Q: What is the target, and where does the binder sit?

A: It is a bacterial HicB family antitoxin from a type II toxin-antitoxin system. The site spans a helix, neighbouring strands and loops. All structures and binding effects here are computational estimates that experiments would have to confirm.

Q: The target sequence is: MNTKYEIVVYWSEGDGCFLAEVPELPKLITDGATRVEALRNAETMIEAYLQTANEAGWSVPEPCGRLAFA

The starting minibinder is: GPEDEVFEIKDSNGNVIESEDPEDFLEKAKEAIREAKEKGEPPEDIYRLIRKAVRVVIEVAQRLRSDSEKEAELEKAKKSLASFLVFLLSLR

Backbone model:
């Protein structure tokens, strides 16, 4: 149950919506009409991602905290 | 309608991929992403395709939480979701 990944939410002018990125999982980029929706979608994707990786036996990056501190 | 089921994606060549069935859409999306990568499409265009497909994954996951009517339908949706995520994990 280690889902402590950083989530970055921001507005995309090009897409006309909010994007939510998970920097530690670079291909997990989600979106939403609101900041809250984009965040919830990112949480949904993180859970699905970790469950899939666990079942497939794939290693995933450990959450390392805020990237802004690096 | 409650959702206008926008299972639609345009690849970088302008080809429209659409389906009313999320499982079928995700299979077609995987092929489109694979082809774009094999053709050497710009990474930004490939990531845009991925994001559009992920929107469908999110909609499927949300349906699974709120109103799945049959266990078989739920299992099929879960398999489609997992298959697409495994595909994303395997992309280089």
């Amino acid at each position: 149950m280690n889902t402590k990944y950083e989530i970055v939410v921001y507005w995309s002018e090009g897409d006309g919506c909010f994007l939510a990125e998970v920097p530690e999982l670079p291909k997990l980029i989600t979106d939403g009409a609101t900041r809250v929706e984009a965040l919830r979608n990112a949480e949904t994707m993180i859970e699905a991602y970790l469950q899939t990786a666990n079942e497939a036996g794939w290693s995933v990056p450990e959450p390392c905290g805020r990237l802004a501190f690096a | 309608g409650p959702e206008d089921e926008v299972f639609e994606i345009k690849d970088s060549n302008g080809n429209v991929i659409e389906s009313e069935d999320p499982e079928d859409f995700l299979e077609k999306a995987k092929e489109a992403i694979r082809e774009a990568k094999e053709k050497g499409e710009p990474p930004e265009d490939i990531y845009r395709l991925i994001r559009k497909a992920v929107r469908v994954v999110i909609e499927v996951a949300q349906r699974l939480r709120s109103d799945s009517e049959k266990e078989a339908e739920l299992e099929k949706a879960k398999k489609s979701l997992a298959s697409f995520l495994v595909f994303l994990l395997s992309l280089r």

How do they meet?

A: Binder helix 2 forms salt bridges with target D15, D31 and E47 and rests against M45. Helix 3 lays hydrophobic side chains against target A48, Y49, T52 and W58.

Q: What does R65Y do in helix 2?

A: It is predicted to be neutral, so the start remains the working design. Arginine's hydrogen bond to target T44 and salt bridge with E47 give way to tyrosine resting against Q51. The new contact may offset the losses.

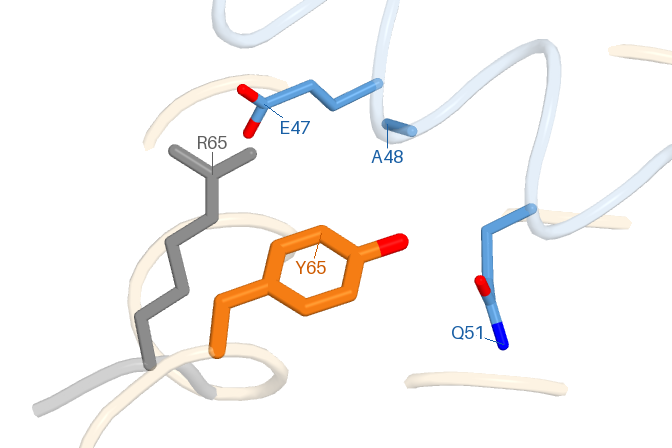
R65Y near target E47, A48 and Q51, with the old binder overlaid on the new pose: old side chain gray, new orange, target residues blue. Each close-up shows one of several predicted models, with close polar atoms joined by dashes; the text counts only contacts that most of the models share.

Q: And V86M, in helix 3?

A: Predicted affinity rises, and this becomes the working design. Both side chains contact target W58, but the longer, flexible methionine may fit the indole ring better.

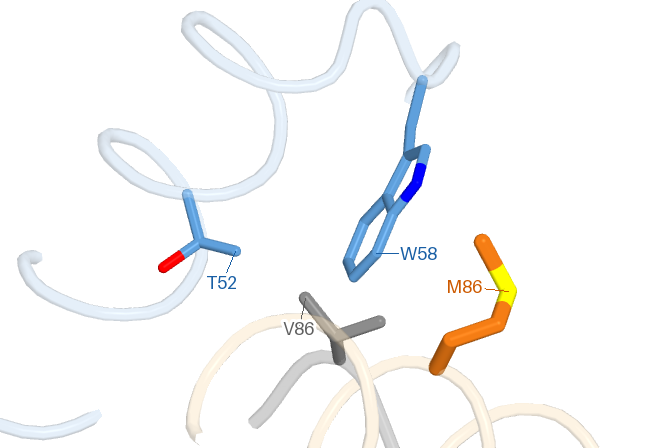
V86M with target T52 and W58.

Q: What about L81F, in the same helix?

A: It ranks lower and is dropped. Leucine grazes target A48 and T52, whereas phenylalanine finds no stable contact, and binder L85 loses target W58. The rigid ring may fit poorly here.

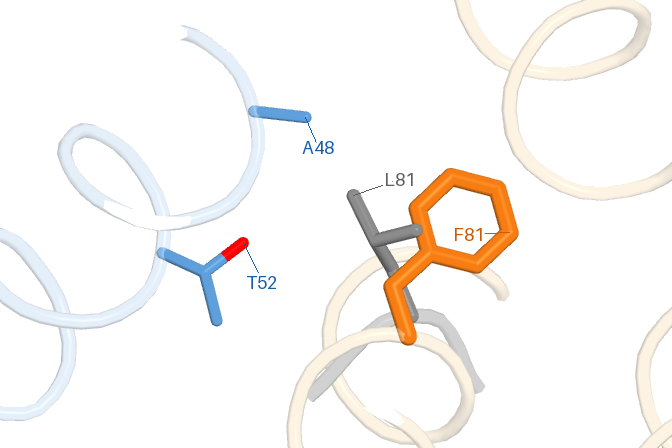
L81F with target A48 and T52.

Q: How does L81K+L88I fare, both in helix 3?

A: The pair is predicted to weaken binding and is set aside. K81 gains a hydrogen bond to target T52, but I88 only brushes target K27, which leucine rested against. That looser fit may matter, though either edit could be responsible.

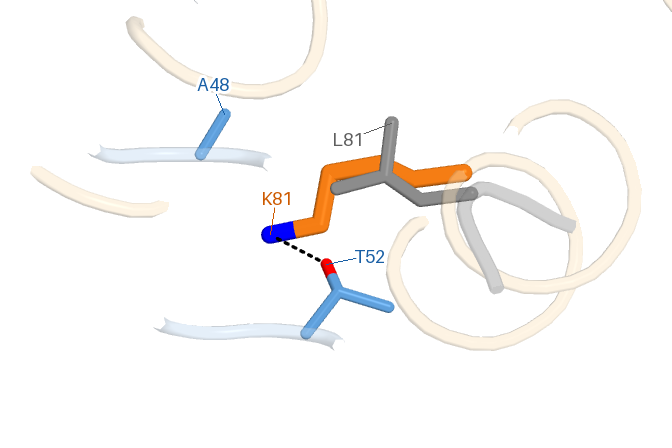
L81K with target A48 and T52.

Q: What about A82G+L89M, also in helix 3?

A: Predicted affinity rises sharply, and both edits enter the working design. M89 keeps leucine's contact with target Y49 and adds K27 and L28. G82 lightly touches target A48, Y49 and T52, where alanine grazed T52 and W58.

Helix 2 changes too: binder V54, V57 and I58 leave target M45, while Q62 gains a hydrogen bond to target N41. Glycine may allow a closer approach while methionine reaches into the loop, but neither is tested alone.

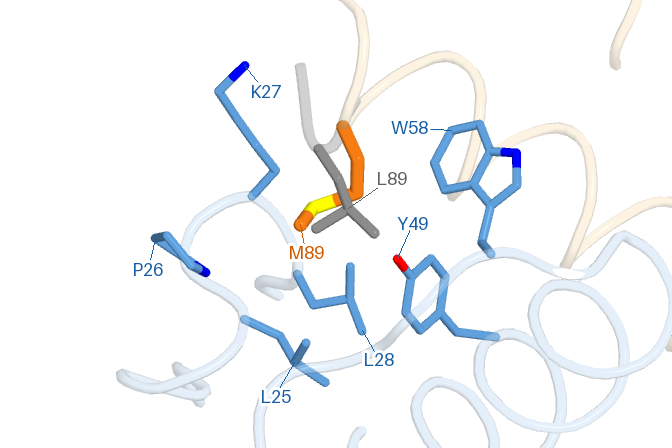
L89M with target L25, P26, K27, L28, Y49 and W58.

Q: How does K78F+L85I do in that helix?

A: It is predicted to be strongly deleterious and is discarded. F78 lies against target E47, A48 and Q51 but cannot make lysine's salt bridge with E47 or hydrogen bond to Q51. I85 keeps target M45 and Y49 but loses L28. Both the missing polar bonds and the changed branching could contribute.

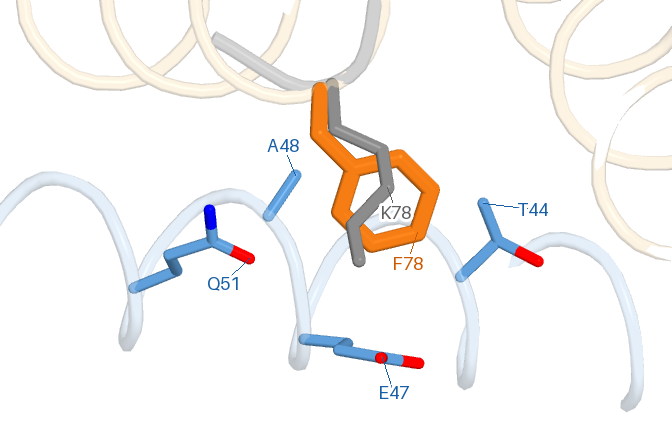
K78F with target T44, E47, A48 and Q51.

Q: And A61Y+E75M, in helices 2 and 3?

A: The pair ranks far lower, so the working design stands. Y61 presses against target T44, which alanine only skimmed, and binder Q62 loses its hydrogen bond to that threonine. M75 gives up glutamate's hydrogen bond to target Q51. Crowding by tyrosine is a possible cause.

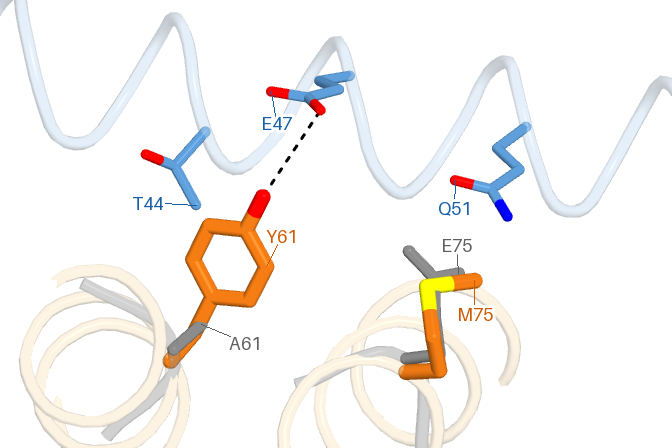
A61Y+E75M with target T44, E47 and Q51.

Q: What does E75T do alone?

A: Predicted affinity is about unchanged, and E75 stays. The shorter threonine loses the hydrogen bond to target Q51 and makes no lasting contact. That bond seems dispensable, which hints that its loss does not explain the previous trial.

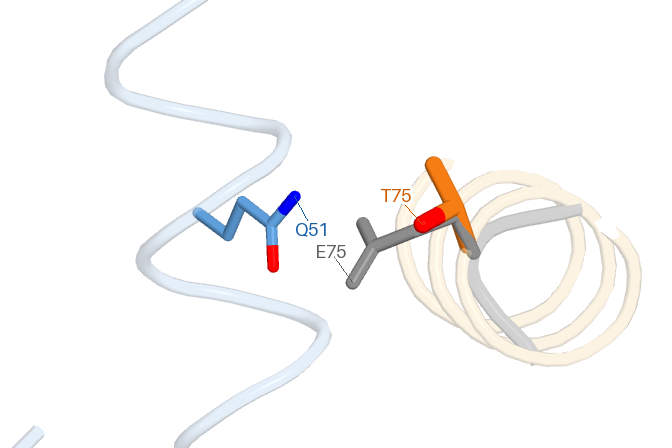
E75T with target Q51.

Q: And I58V, in helix 2?

A: This is predicted to be neutral and is not adopted. Valine contacts target N41 and T44 just as isoleucine does, so the extra carbon appears to add little.

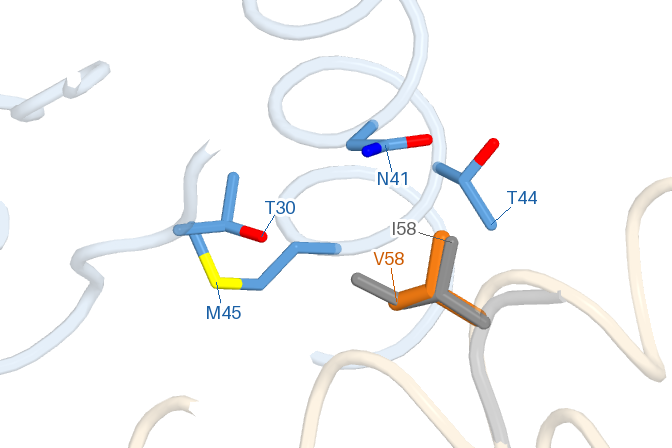
I58V with target T30, N41, T44 and M45.

Q: What about R48M, earlier in that helix?

A: It ranks level with the working design, which keeps R48. The salt bridge with target D15 shrinks to a glancing contact, and binder R51 trades a contact with target I29 for one with D31. This charge pair appears to contribute little overall.

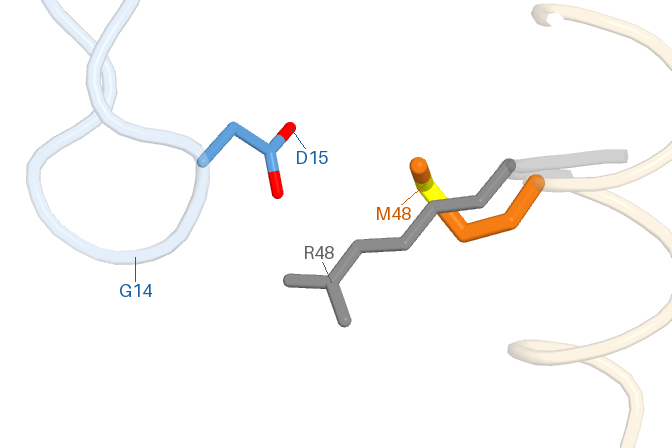
R48M with target G14 and D15.

Q: How does Q62S+K78R fare, in helices 2 and 3?

A: Predicted affinity falls steeply, and neither edit is kept. S62 loses glutamine's contact with target R40 and its hydrogen bonds to N41 and T44. R78 stays positive but abandons target E47 and Q51, only brushing E55. Reach and geometry seem to matter beyond charge, though the two effects cannot be separated.

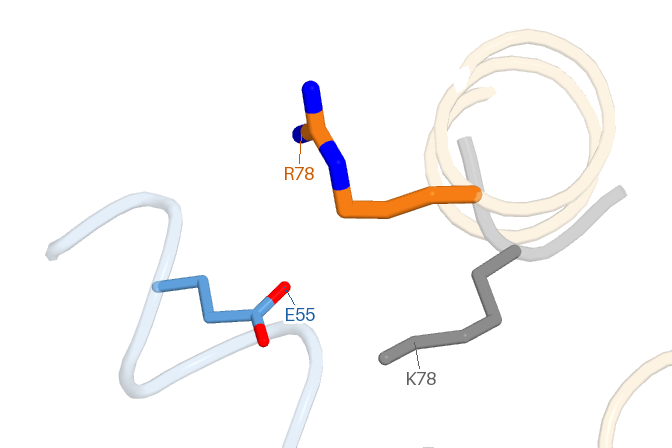
K78R near target E55, with the old binder overlaid on the new pose.

Q: And L85A, in helix 3?

A: It is predicted to weaken binding, so leucine stays. Alanine retains target Y49 but loses L28 and M45, probably leaving a hydrophobic hollow underfilled. Several polar links from binder helix 2 also disappear.

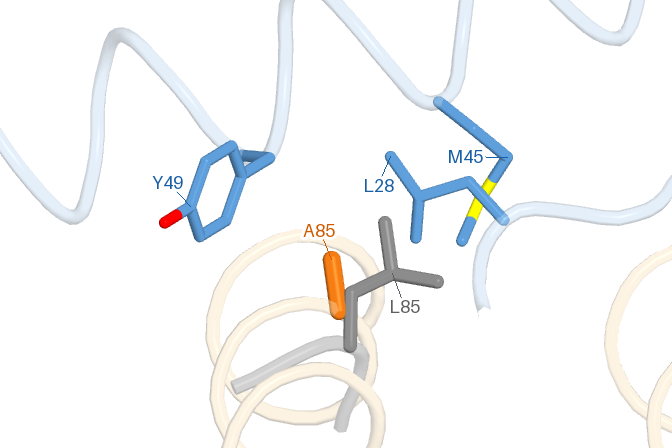
L85A with target L28, M45 and Y49.

Q: What does L91E do in the C-terminal loop?

A: It is predicted to be beneficial and joins the working design. Both residues hydrogen-bond to target K27 through the backbone, so the contacts do not explain the gain. Glutamate may suit the nearby positive charge, though no salt bridge appears.

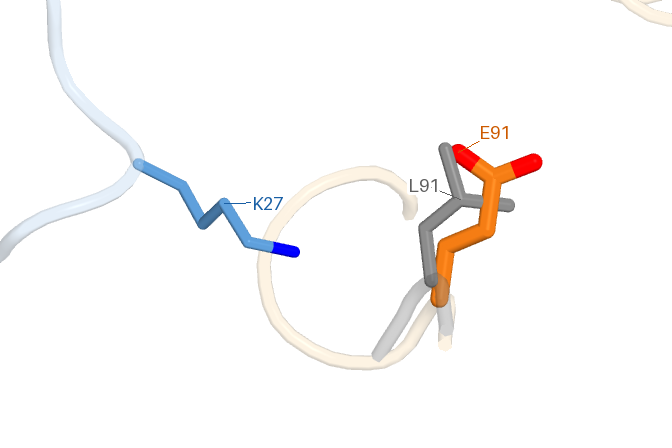
L91E with target K27.

Q: What about P2N+R55K, at the N-terminus and in helix 2?

A: The pair ranks lower and is not carried forward. Neither residue at position 2 contacts the target steadily. K55 keeps the salt bridge with target D31 but loses arginine's hydrogen bond to that residue's backbone and its salt bridge with E37. Arginine's broad guanidinium group probably serves these partners better, though P2N may contribute.

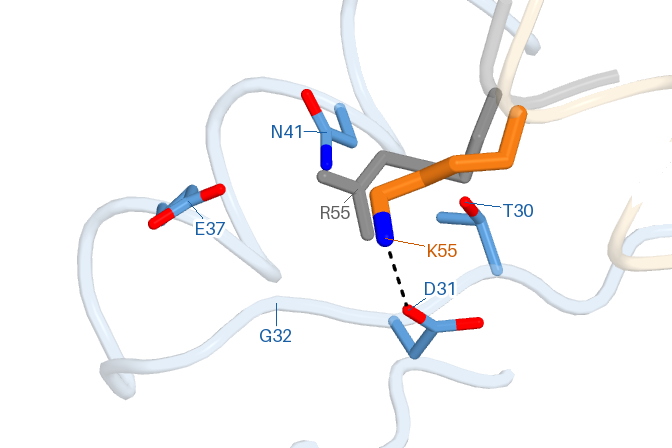
R55K with target T30, D31, G32, E37 and N41.

Q: And R51F+E75Q, in helices 2 and 3?

A: Together they are predicted to be deleterious, leaving the working design unchanged. F51 spreads over target D15, C17, L19, I29, T30 and D31 but forfeits arginine's salt bridges with D15 and D31. Q75 merely grazes target Q51, losing the hydrogen bond. Since E75T loses that bond harmlessly, covering acidic residues with an uncharged ring is the likelier problem.

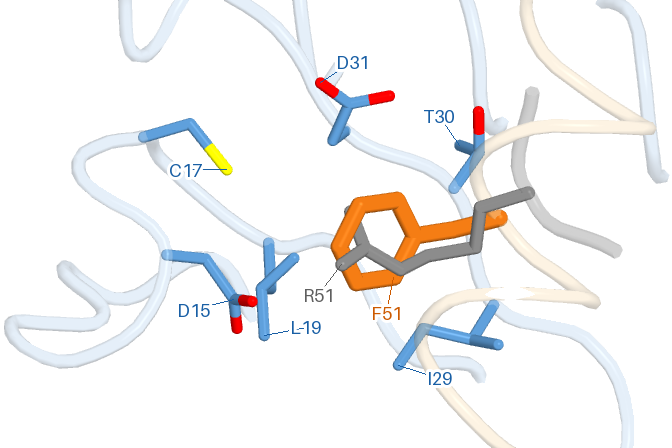
R51F with target D15, C17, L19, I29, T30 and D31.

Q: How does K78Q+L81F do in helix 3?

A: It ranks much lower and is discarded. The model cannot place this variant reliably, so its contacts are unknown. Glutamine removes the charge that pairs with target E47, and phenylalanine, already unfavorable alone, replaces a leucine resting on target A48.

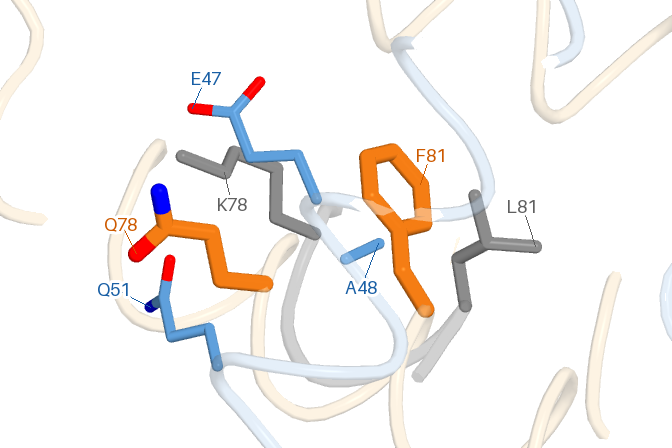
K78Q+L81F near target E47, A48 and Q51, with the variant overlaid on the earlier design's pose.

Q: Which design is best overall?

A: The one carrying A82G+V86M+L89M+L91E. It ranks far higher than the start, and its interface is predicted with confidence. Its sequence is: GPEDEVFEIKDSNGNVIESEDPEDFLEKAKEAIREAKEKGEPPEDIYRLIRKAVRVVIEVAQRLRSDSEKEAELEKAKKSLGSFLMFLMSER

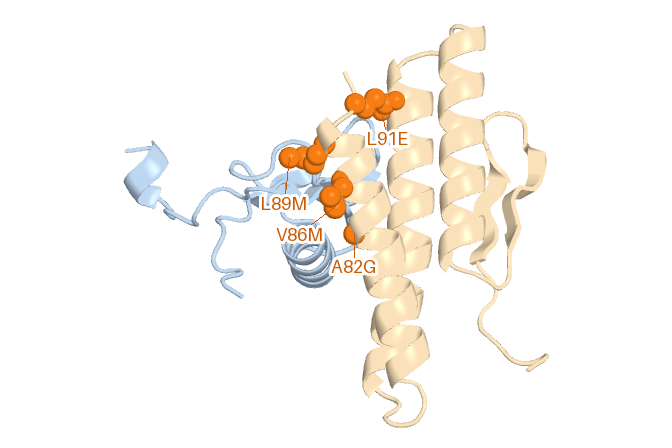
The final complex, target pale blue and binder pale orange, with side chains that differ from the start as orange spheres.

Q: What does this target want from a binder?

A: The predictions favor flexible hydrophobic side chains on helix 3. Binder L85 covers target L28, M45 and Y49; M86 covers Y49, T52, A53, A56 and W58; and M89, introduced with G82, reaches L25, K27, L28 and Y49. In the tail, they favor glutamate over leucine at binder position 91.

They also favor long polar side chains: binder R51 for target D15 and D31, R55 for D31 and E37, Q62 for N41 and T44, and K78 for E47 and Q51. That evidence is less direct, because these positions change only in paired edits. Binder positions 48, 58, 65 and 75 each tolerate the single substitution tried.

The predictions argue against phenylalanine at binder position 81 and shrinking L85 to alanine. More tentatively, they disfavor a bulky residue at 61 and trading the salt bridges of R51 or K78 for aromatic contact.